Researcher: The surface this nanobody covers on bacterial YrbA takes in a helix near the N-terminus, the strands beside it and parts of two other helices.

The target sequence is: MLDAEFIRARILEALPGSEVDVRDYTGTGDHYEARVVSPDFAGKAMVQQHQLVYAPLQQWLKSGELHALALKTYSPEQWKKLGTR

The starting binder is: EVQLLESGGGEVQPGGSLRLSCAASGFTFSSYYMSWYRQAPGKQREWVSTINKSGGTLYAESVKGRFTISRDNAKNTLYLQMSSLRAEDTAVYYCARFVSRRRSGFYTAEFVWGQGTLVTVKP

In silico complex, binder last:
């Protein structure tokens, strides 16, 4: 079954060296937000960064089991500039 | 010392079956997600299946309905039952332990990989 823990695990397996947080932000089990900080995002536009996160989840996005996944993606440098560590 | 040792690979005809095993040692097996990955020659390693601590399972679409992941926590062993094998299933299969560690509101990953076991499905 999909849940936040599995979504987080799939992202972390696909993007090693990343930091990930996944929340069920509606409390309904079908809408999630993921915050991802990854060295794989360096030098990439936001759309490209999002594609890297969607790729390991595509099966469930296509099936509709993952109804919504809102993304916040940052390279390590982008994250450092925010000062939210 | 954490170790994962795969076995059960071999040569099989199309449509055949194999059961892979992964013997785990050096950690509390029942406390971890366990996964199978595979790597065909000249290709990137791809995820096959994952089983969580409670026995919940997920499968890559390419193997769903043909492969079954399972675990025996008393024997510290992860299994992959493969059926209806096809030429495209030929690969080295790896057992993997996934650990996520929480830090400052985020999780990071640590993987431990086995050495792999070769499955060859004859054309």
């Amino acid at each position: 079954m999909l849940d936040a823990e599995f979504i987080r695990a799939r992202i972390l397996e696909a993007l090693p060296g990343s930091e990930v947080d996944v929340r069920d932000y509606t409390g309904t089990g079908d809408h999630y937000e993921a915050r991802v900080v990854s060295p794989d995002f360096a030098g990439k536009a936001m759309v490209q960064q999002h594609q890297l996160v969607y790729a390991p989840l595509q099966q469930w996005l296509k099936s509709g089991e993952l109804h919504a996944l809102a993304l916040k993606t940052y390279s390590p440098e982008q994250w450092k500039k925010l000062g939210t560590r | 010392e954490v170790q994962l040792l795969e076995s059960g690979g071999g040569e099989v005809q199309p449509g055949g079956s194999l059961r892979l095993s992964c013997a785990a040692s050096g950690f509390t097996f029942s406390s971890y997600y366990m996964s199978w990955y595979r790597q065909a020659p000249g290709k990137q390693r791809e995820w096959v299946s994952t089983i969580n601590k409670s026995g919940g399972t997920l499968y890559a679409e390419s193997v769903k309905g043909r492969f079954t992941i399972s675990r025996d926590n008393a024997k510290n062993t992860l299994y992959l039952q493969m059926s209806s094998l096809r030429a495209e299933d030929t690969a080295v299969y790896y057992c993997a332990r996934f650990v996520s560690r929480r830090r400052s509101g985020f999780y990071t990953a640590e993987f431990v990989w086995g050495q792999g076991t070769l499955v060859t499905v004859k054309p």

Modeller: Every structure and binding effect discussed here is computed, not measured. Numbering runs sequentially along each chain, without an antibody scheme.

Researcher: Binder Phe106 lies against target Glu19, Val20, Asp21, Arg35, Val37 and Trp79, while binder Thr108 and Phe111 meet target Glu19 and Glu13, respectively. What does F106Y+T108Y+F111Q do?

Modeller: It is expected to reduce affinity, so the start remains the working design. No reliable pose emerges, and none of the changes can be singled out.

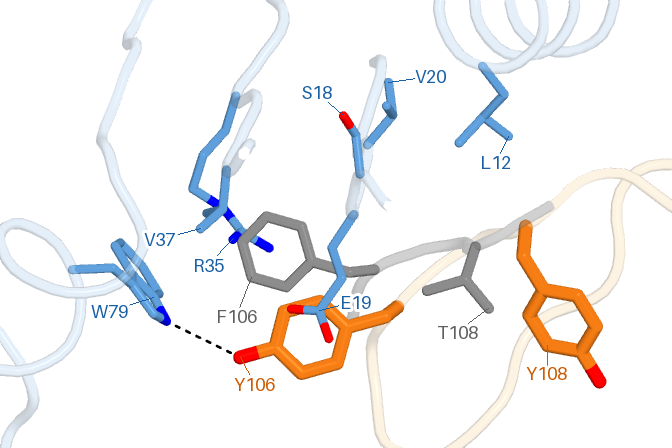
F106Y+T108Y is shown near target Glu19, Arg35 and Trp79, with old side chains gray, new ones orange and target residues blue. Each close-up shows one of several predicted models, with close polar atoms joined by dashes; only those that persist from model to model count as bonds in the text.

Researcher: Binder Ser35 has no steady contact, while Tyr107 rests on target Arg8 and shares a backbone hydrogen bond with target Val20. What about S35K+Y107W?

Modeller: Expected affinity falls sharply. The binder cannot be placed with confidence; either larger side chain might crowd the interface.

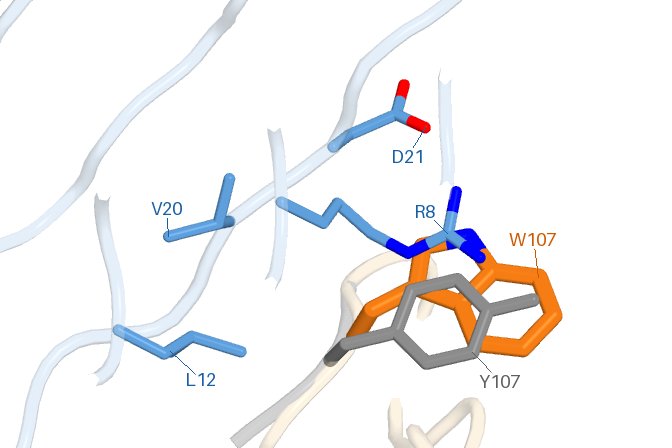
Y107W is shown with target Arg8, Leu12, Val20 and Asp21.

Researcher: And T108N alone, where the threonine leans on target Glu19?

Modeller: Predicted affinity is about the same. The asparagine only grazes target Leu12, Ser18 and Glu19, suggesting that the threonine's packing contributes little.

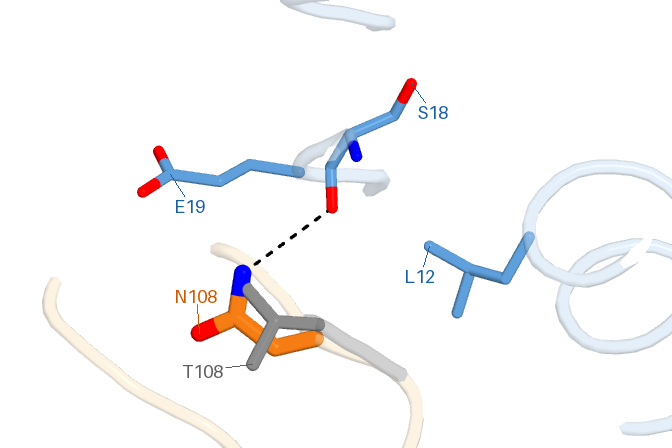
T108N appears beside target Leu12, Ser18 and Glu19.

Researcher: Binder Gly105 brushes target Asp21 and Arg35. How does G105A+T108V+F111I fare, which also alters the side chains on target Glu19 and Glu13?

Modeller: It is expected to leave affinity much as it is, and is not kept. The alanine and valine preserve the earlier contacts, while the isoleucine has no steady partner. Binder Phe111 therefore seems dispensable in this setting.

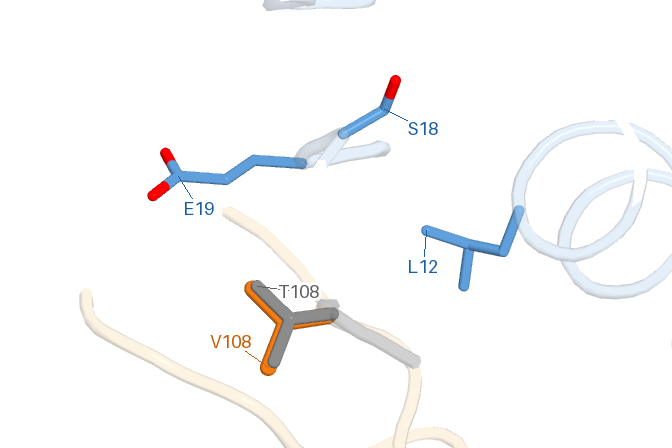
T108V is drawn with target Leu12, Ser18 and Glu19.

Researcher: Binder Tyr33 packs against and hydrogen-bonds to target Glu5. Binder Phe98 covers target Ala9 and Leu12, and binder Ala109 meets that same leucine. What comes of Y33I+F98V+A109G?

Modeller: This trial is expected to enhance affinity and becomes the working design. The isoleucine sits against target Glu5 and Phe6, while the valine and glycine make only faint contact. Binder Asn52 gains a hydrogen bond to target Asp3, and binder Lys53 a salt bridge with target Glu5. Smaller side chains may let CDR2 reach these acidic residues, though the credit cannot be divided.

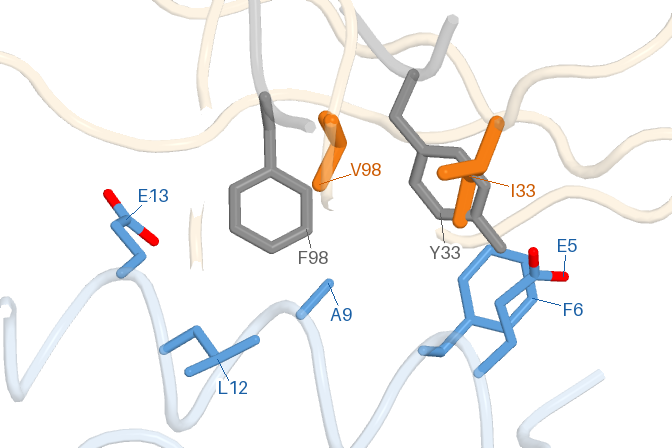
Y33I+F98V is shown along target Glu5, Phe6, Ala9, Leu12 and Glu13.

Researcher: Binder Thr50 touches target Phe6. What does T50I do?

Modeller: Expected affinity hardly moves, so threonine stays. Isoleucine touches the same ring. Binder Asn52 switches its hydrogen bond from target Asp3 to Glu5, and binder Lys53 loses its salt bridge, so those particular links may not be essential.

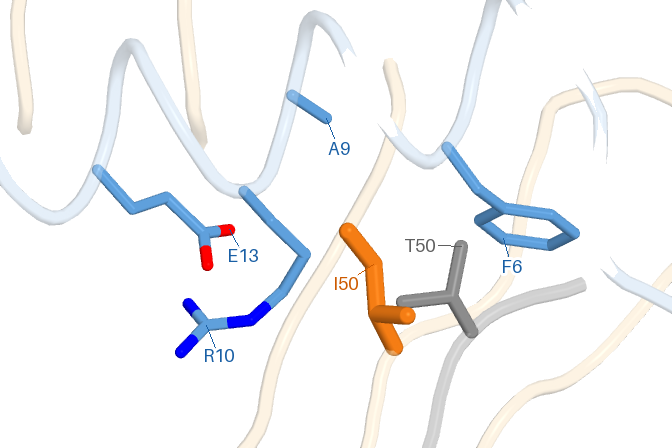
T50I appears with target Phe6, Ala9, Arg10 and Glu13.

Researcher: Binder Leu58 lies against target Leu2, Phe6 and Trp60. What about L58D+F106V+Y107I, which also replaces the rings on the target's strands and Arg8?

Modeller: It is expected to reduce affinity greatly, with no dependable pose. Putting a charge against a hydrophobic patch and removing aromatic packing are both plausible costs.

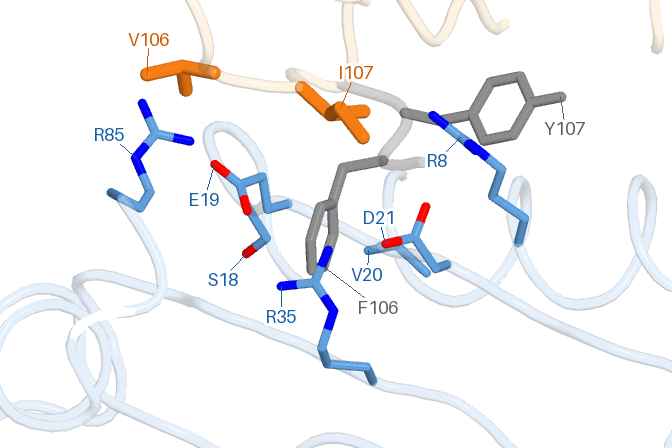
F106V+Y107I is drawn near target Arg8, Glu19, Val20, Asp21 and Arg35.

Researcher: And I33V+T50R+Y107N? Binder Ile33 contacts target Glu5 and Phe6, binder Thr50 shares that phenylalanine, and binder Tyr107 holds target Arg8 and Val20.

Modeller: A large reduction in affinity is predicted. Placement is uncertain, but arginine may be too long for its site, and asparagine offers much less packing surface than tyrosine.

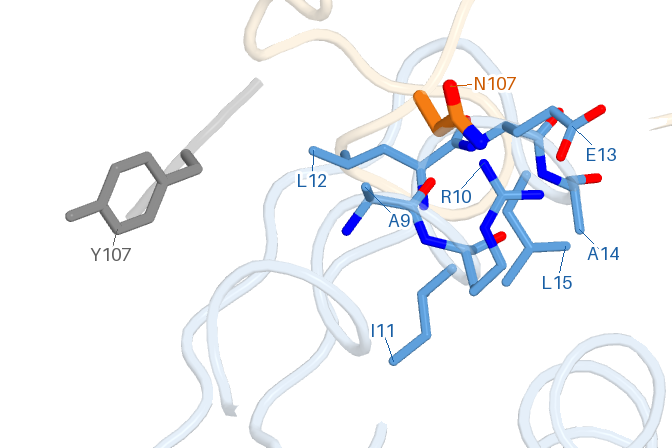
Y107N is laid onto the earlier design's pose, with target residues Ala9 through Leu15.

Researcher: Binder Gly109 only skims target Leu12 and Ser18. What happens with G109A?

Modeller: Alanine is expected to enhance affinity, and it is carried forward. Its methyl group settles against target Leu12. Binder Ser35 and Thr50 gain hydrogen bonds to target Glu13, and binder Asn52 trades target Asp3 for the Met1 backbone, while some packing on target Leu2 and Trp60 is lost. The methyl probably fills a small gap and may steady the loop.

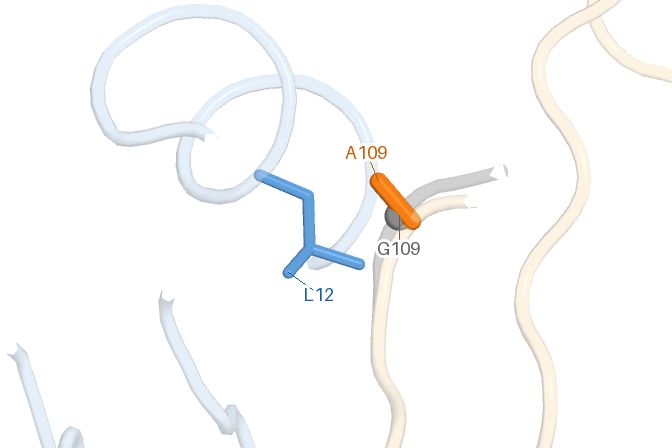
G109A is shown beside target Leu12.

Researcher: Binder Leu58 now rests on target Arg10, Gln59 and Trp60, and binder Val98 on target Glu13. How does L58A+V98L compare?

Modeller: Predicted affinity is enhanced, making this the working design. Binder Leu98 reaches target Ala9, while binder Ala58 makes only glancing contacts. Binder Thr57 gains a backbone hydrogen bond to target Gln59, and binder Thr50 packs against target Glu13. Less bulk may let CDR2 settle, or leucine may fit the helix better; the trial does not separate them.

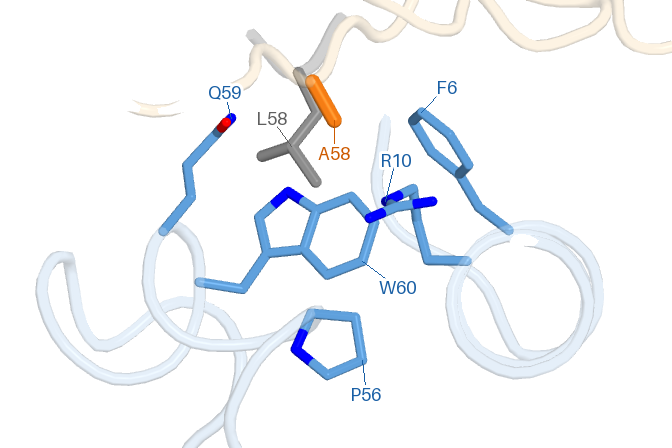
L58A appears with target Phe6, Arg10, Gln59 and Trp60.

Researcher: Binder Ile33 touches target Glu5 and Ala9, binder Leu98 shares that alanine, and binder Ala109 meets target Leu12. What about I33V+L98D+A109P?

Modeller: Together they are expected to reduce affinity severely. No trustworthy pose results. Aspartate may be costly to bury against a methyl group, and proline could distort CDR3.

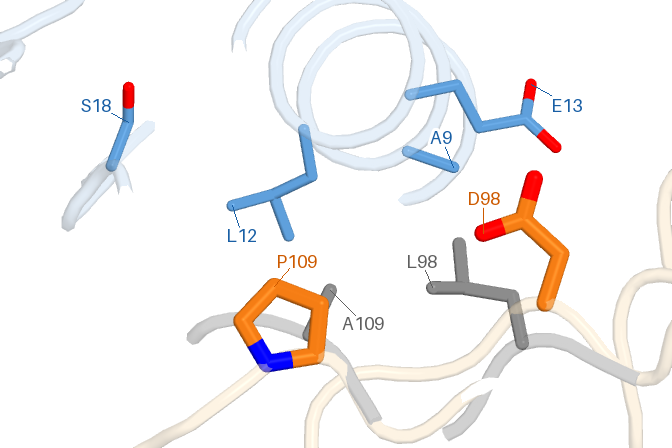
L98D+A109P is laid onto the earlier pose near target Ala9, Leu12, Glu13 and Ser18.

Researcher: What does L98F do alone, replacing the leucine on target Ala9?

Modeller: No appreciable difference in affinity is expected, and leucine stays. The ring spreads over target Ala9, Leu12 and Glu13, and binder Ala58 gains packing on target Trp60, but binder Ile33 loses target Ala9. These shifts may offset one another.

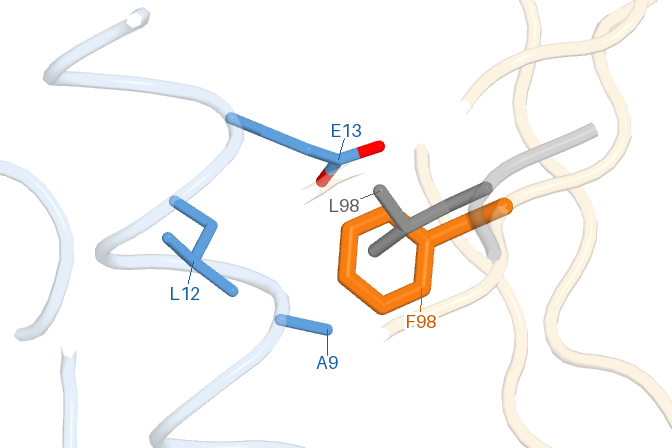
L98F is drawn against target Ala9, Leu12 and Glu13.

Researcher: Binder Gly105 lightly touches target Asp21 and Arg35, and binder Phe111 lies on target Glu13. What follows from G105K+F111N?

Modeller: A steep drop in predicted affinity, without a reliable pose. Since an earlier trial tolerates alanine and isoleucine here, lysine's bulk or charge, or asparagine's polarity, may matter more than losing the original residues.

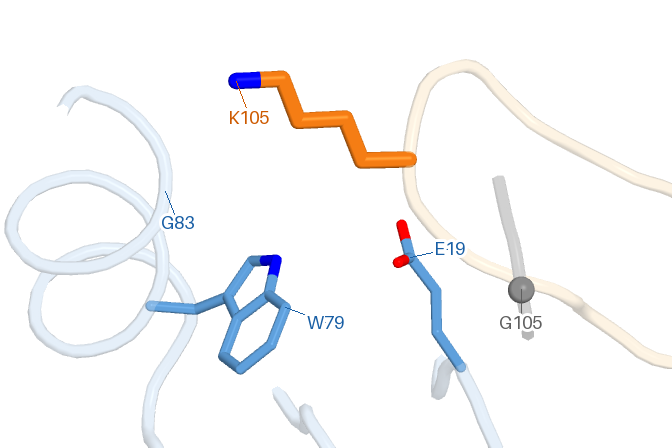
G105K is laid onto the earlier pose with target Glu19, Trp79 and Gly83.

Researcher: And A109W, at the methyl that meets target Leu12?

Modeller: This change alone is expected to reduce affinity greatly. The binder has no convincing placement. With alanine preferred to both glycine and tryptophan, the site seems to have room for only a small side chain.

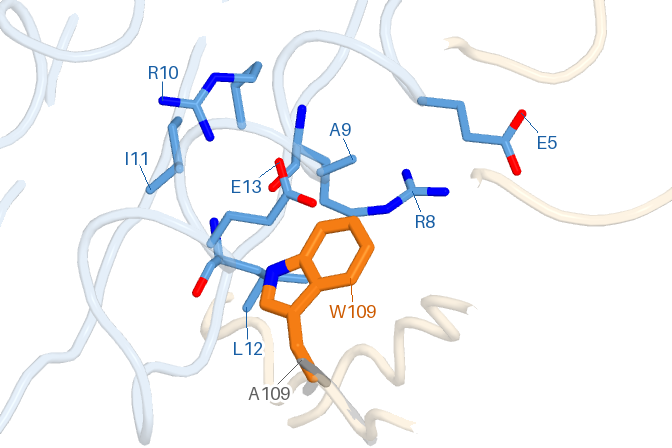
A109W is laid onto the earlier pose near target Arg8, Ala9, Leu12 and Glu13.

Researcher: Binder Ser35 hydrogen-bonds to target Glu13, and binder Asn52 bonds to the target's Met1 backbone and touches its Phe6. What about S35N+N52I+A109Y, again replacing the methyl on target Leu12?

Modeller: Expected affinity is far lower, and the pose is unresolved. Tyrosine may crowd the site as tryptophan seems to, though disrupted hydrogen bonds could contribute.

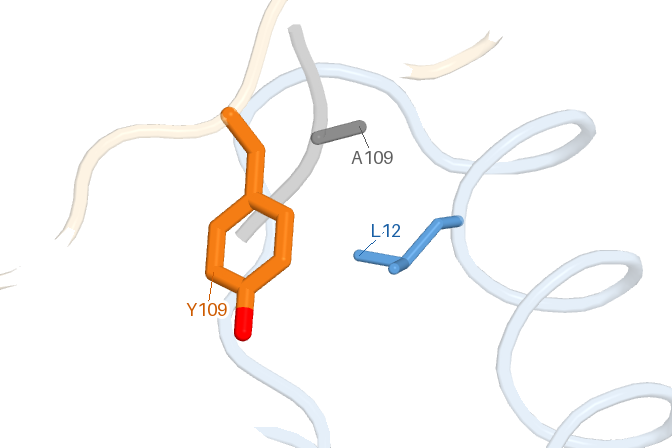
A109Y is laid onto the earlier pose beside target Leu12.

Researcher: Binder Ala58 grazes target Phe6, Arg10, Gln59 and Trp60. Binder Ser100 skims target Arg8 and Leu12, the leucine that binder Ala109 rests on. How does A58L+S100Q+A109K fare?

Modeller: It is expected to reduce affinity markedly. No contacts can be assigned confidently. A long lysine in the alanine's small space is a plausible cause, but it is not isolated.

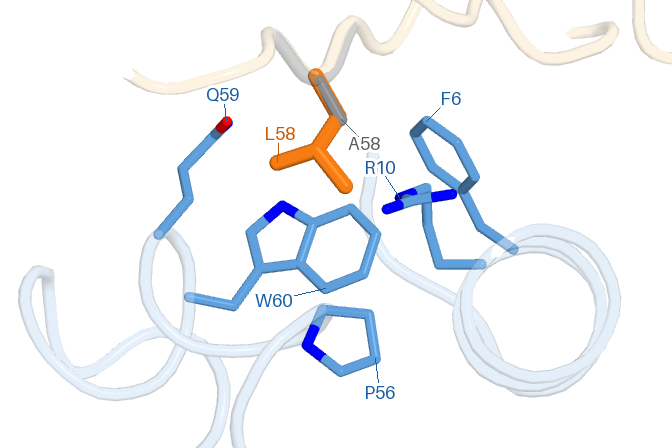
A58L is laid onto the earlier pose with target Phe6, Arg10, Gln59 and Trp60.

Researcher: What about F106G+Y107S+A109N, replacing the ring across the target's strands, the ring on its Arg8 and the methyl on its Leu12?

Modeller: Predicted affinity drops heavily, and the pose shifts. The glycine merely brushes target Ser18 and Glu19. The serine hydrogen-bonds to the backbones of target Ser18 and Val20, the asparagine to that of target Ala9, and both touch target Leu12. Binder Ser35 and Thr50 lose their bonds to target Glu13. The new polar contacts apparently cannot repay those losses and the missing aromatic packing.

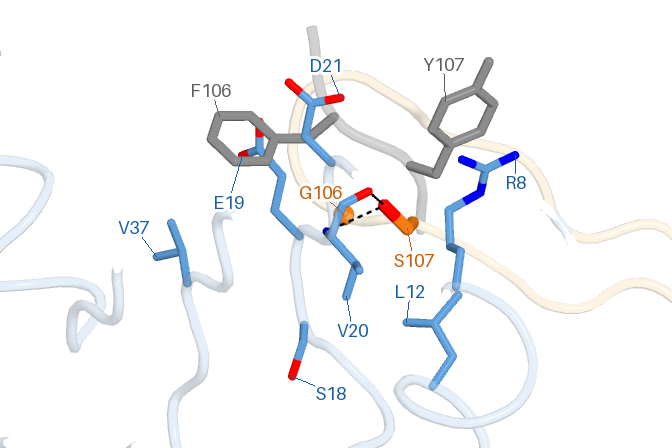
F106G+Y107S is shown with target Arg8, Leu12, Ser18, Glu19 and Val20.

Researcher: What does A58K do, given the alanine's faint contacts with target Phe6, Arg10, Gln59 and Trp60?

Modeller: Lysine is expected to reduce affinity greatly. It forms a salt bridge with target Glu65 and lies against target Leu2, Phe6 and Trp60, and the binder's framework gains contacts too. However, binder Thr50 loses its hold on target Glu13, and binder Ile33 leaves target Ala9. Those losses may matter, but the contacts do not clearly explain so large a drop.

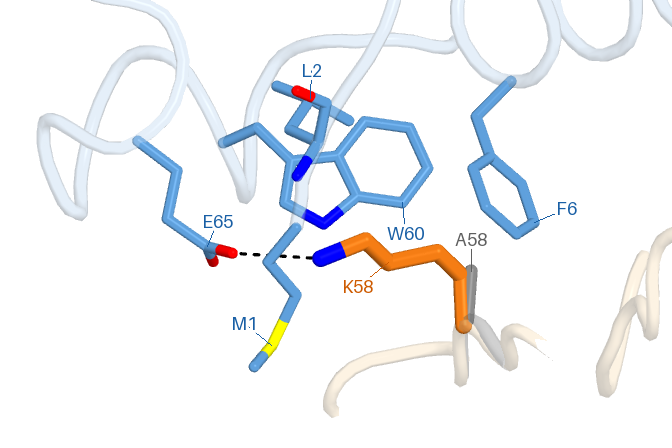
A58K is shown with the old binder laid onto the new pose, near target Leu2, Phe6, Trp60 and Glu65.

Researcher: Which design ranks best overall?

Modeller: The one carrying Y33I+L58A+F98L relative to the start. That combination is expected to enhance affinity greatly, and its interface is predicted with confidence.

Its sequence is: EVQLLESGGGEVQPGGSLRLSCAASGFTFSSYIMSWYRQAPGKQREWVSTINKSGGTAYAESVKGRFTISRDNAKNTLYLQMSSLRAEDTAVYYCARLVSRRRSGFYTAEFVWGQGTLVTVKP

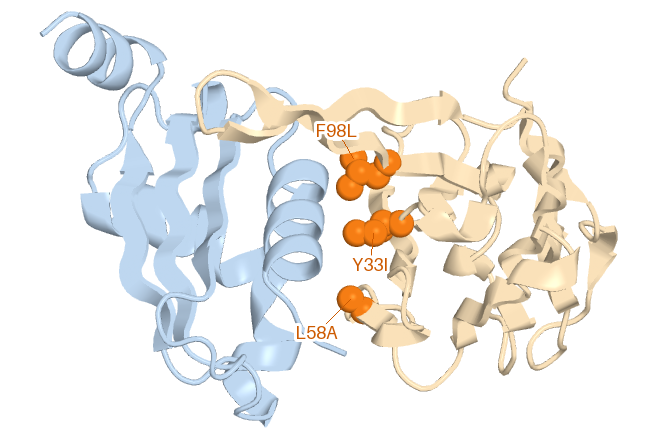
The whole complex shows the target in pale blue and the binder in pale orange, with the Y33I+L58A+F98L side chains as orange spheres.

Researcher: What does this target want from a binder?

Modeller: Along the target's first helix, the predictions favor fitted hydrophobic side chains: binder Ile33 against target Glu5 and Ala9, leucine or phenylalanine at binder position 98, and, most clearly, binder Ala109 against target Leu12. Polar links surround them. Binder Ser35, Trp47 and Thr50 hydrogen-bond to target Glu13, binder Lys53 pairs with target Glu5, and binder Thr57 and Tyr59 make backbone hydrogen bonds to target Gln59, with a small Ala58 between them.

The predictions also favor keeping binder Phe106 across the strands and Tyr107 on target Arg8 and Val20, although the evidence for these rings, as for binder Ile33 and Ala58, rests mainly on combined changes. Binder positions 50 and 108 tolerate modest substitutions. The clearest things to avoid are bulk at binder position 109 and lysine at 58; more tentatively, the predictions disfavor new charges at 35, 50, 98 and 105.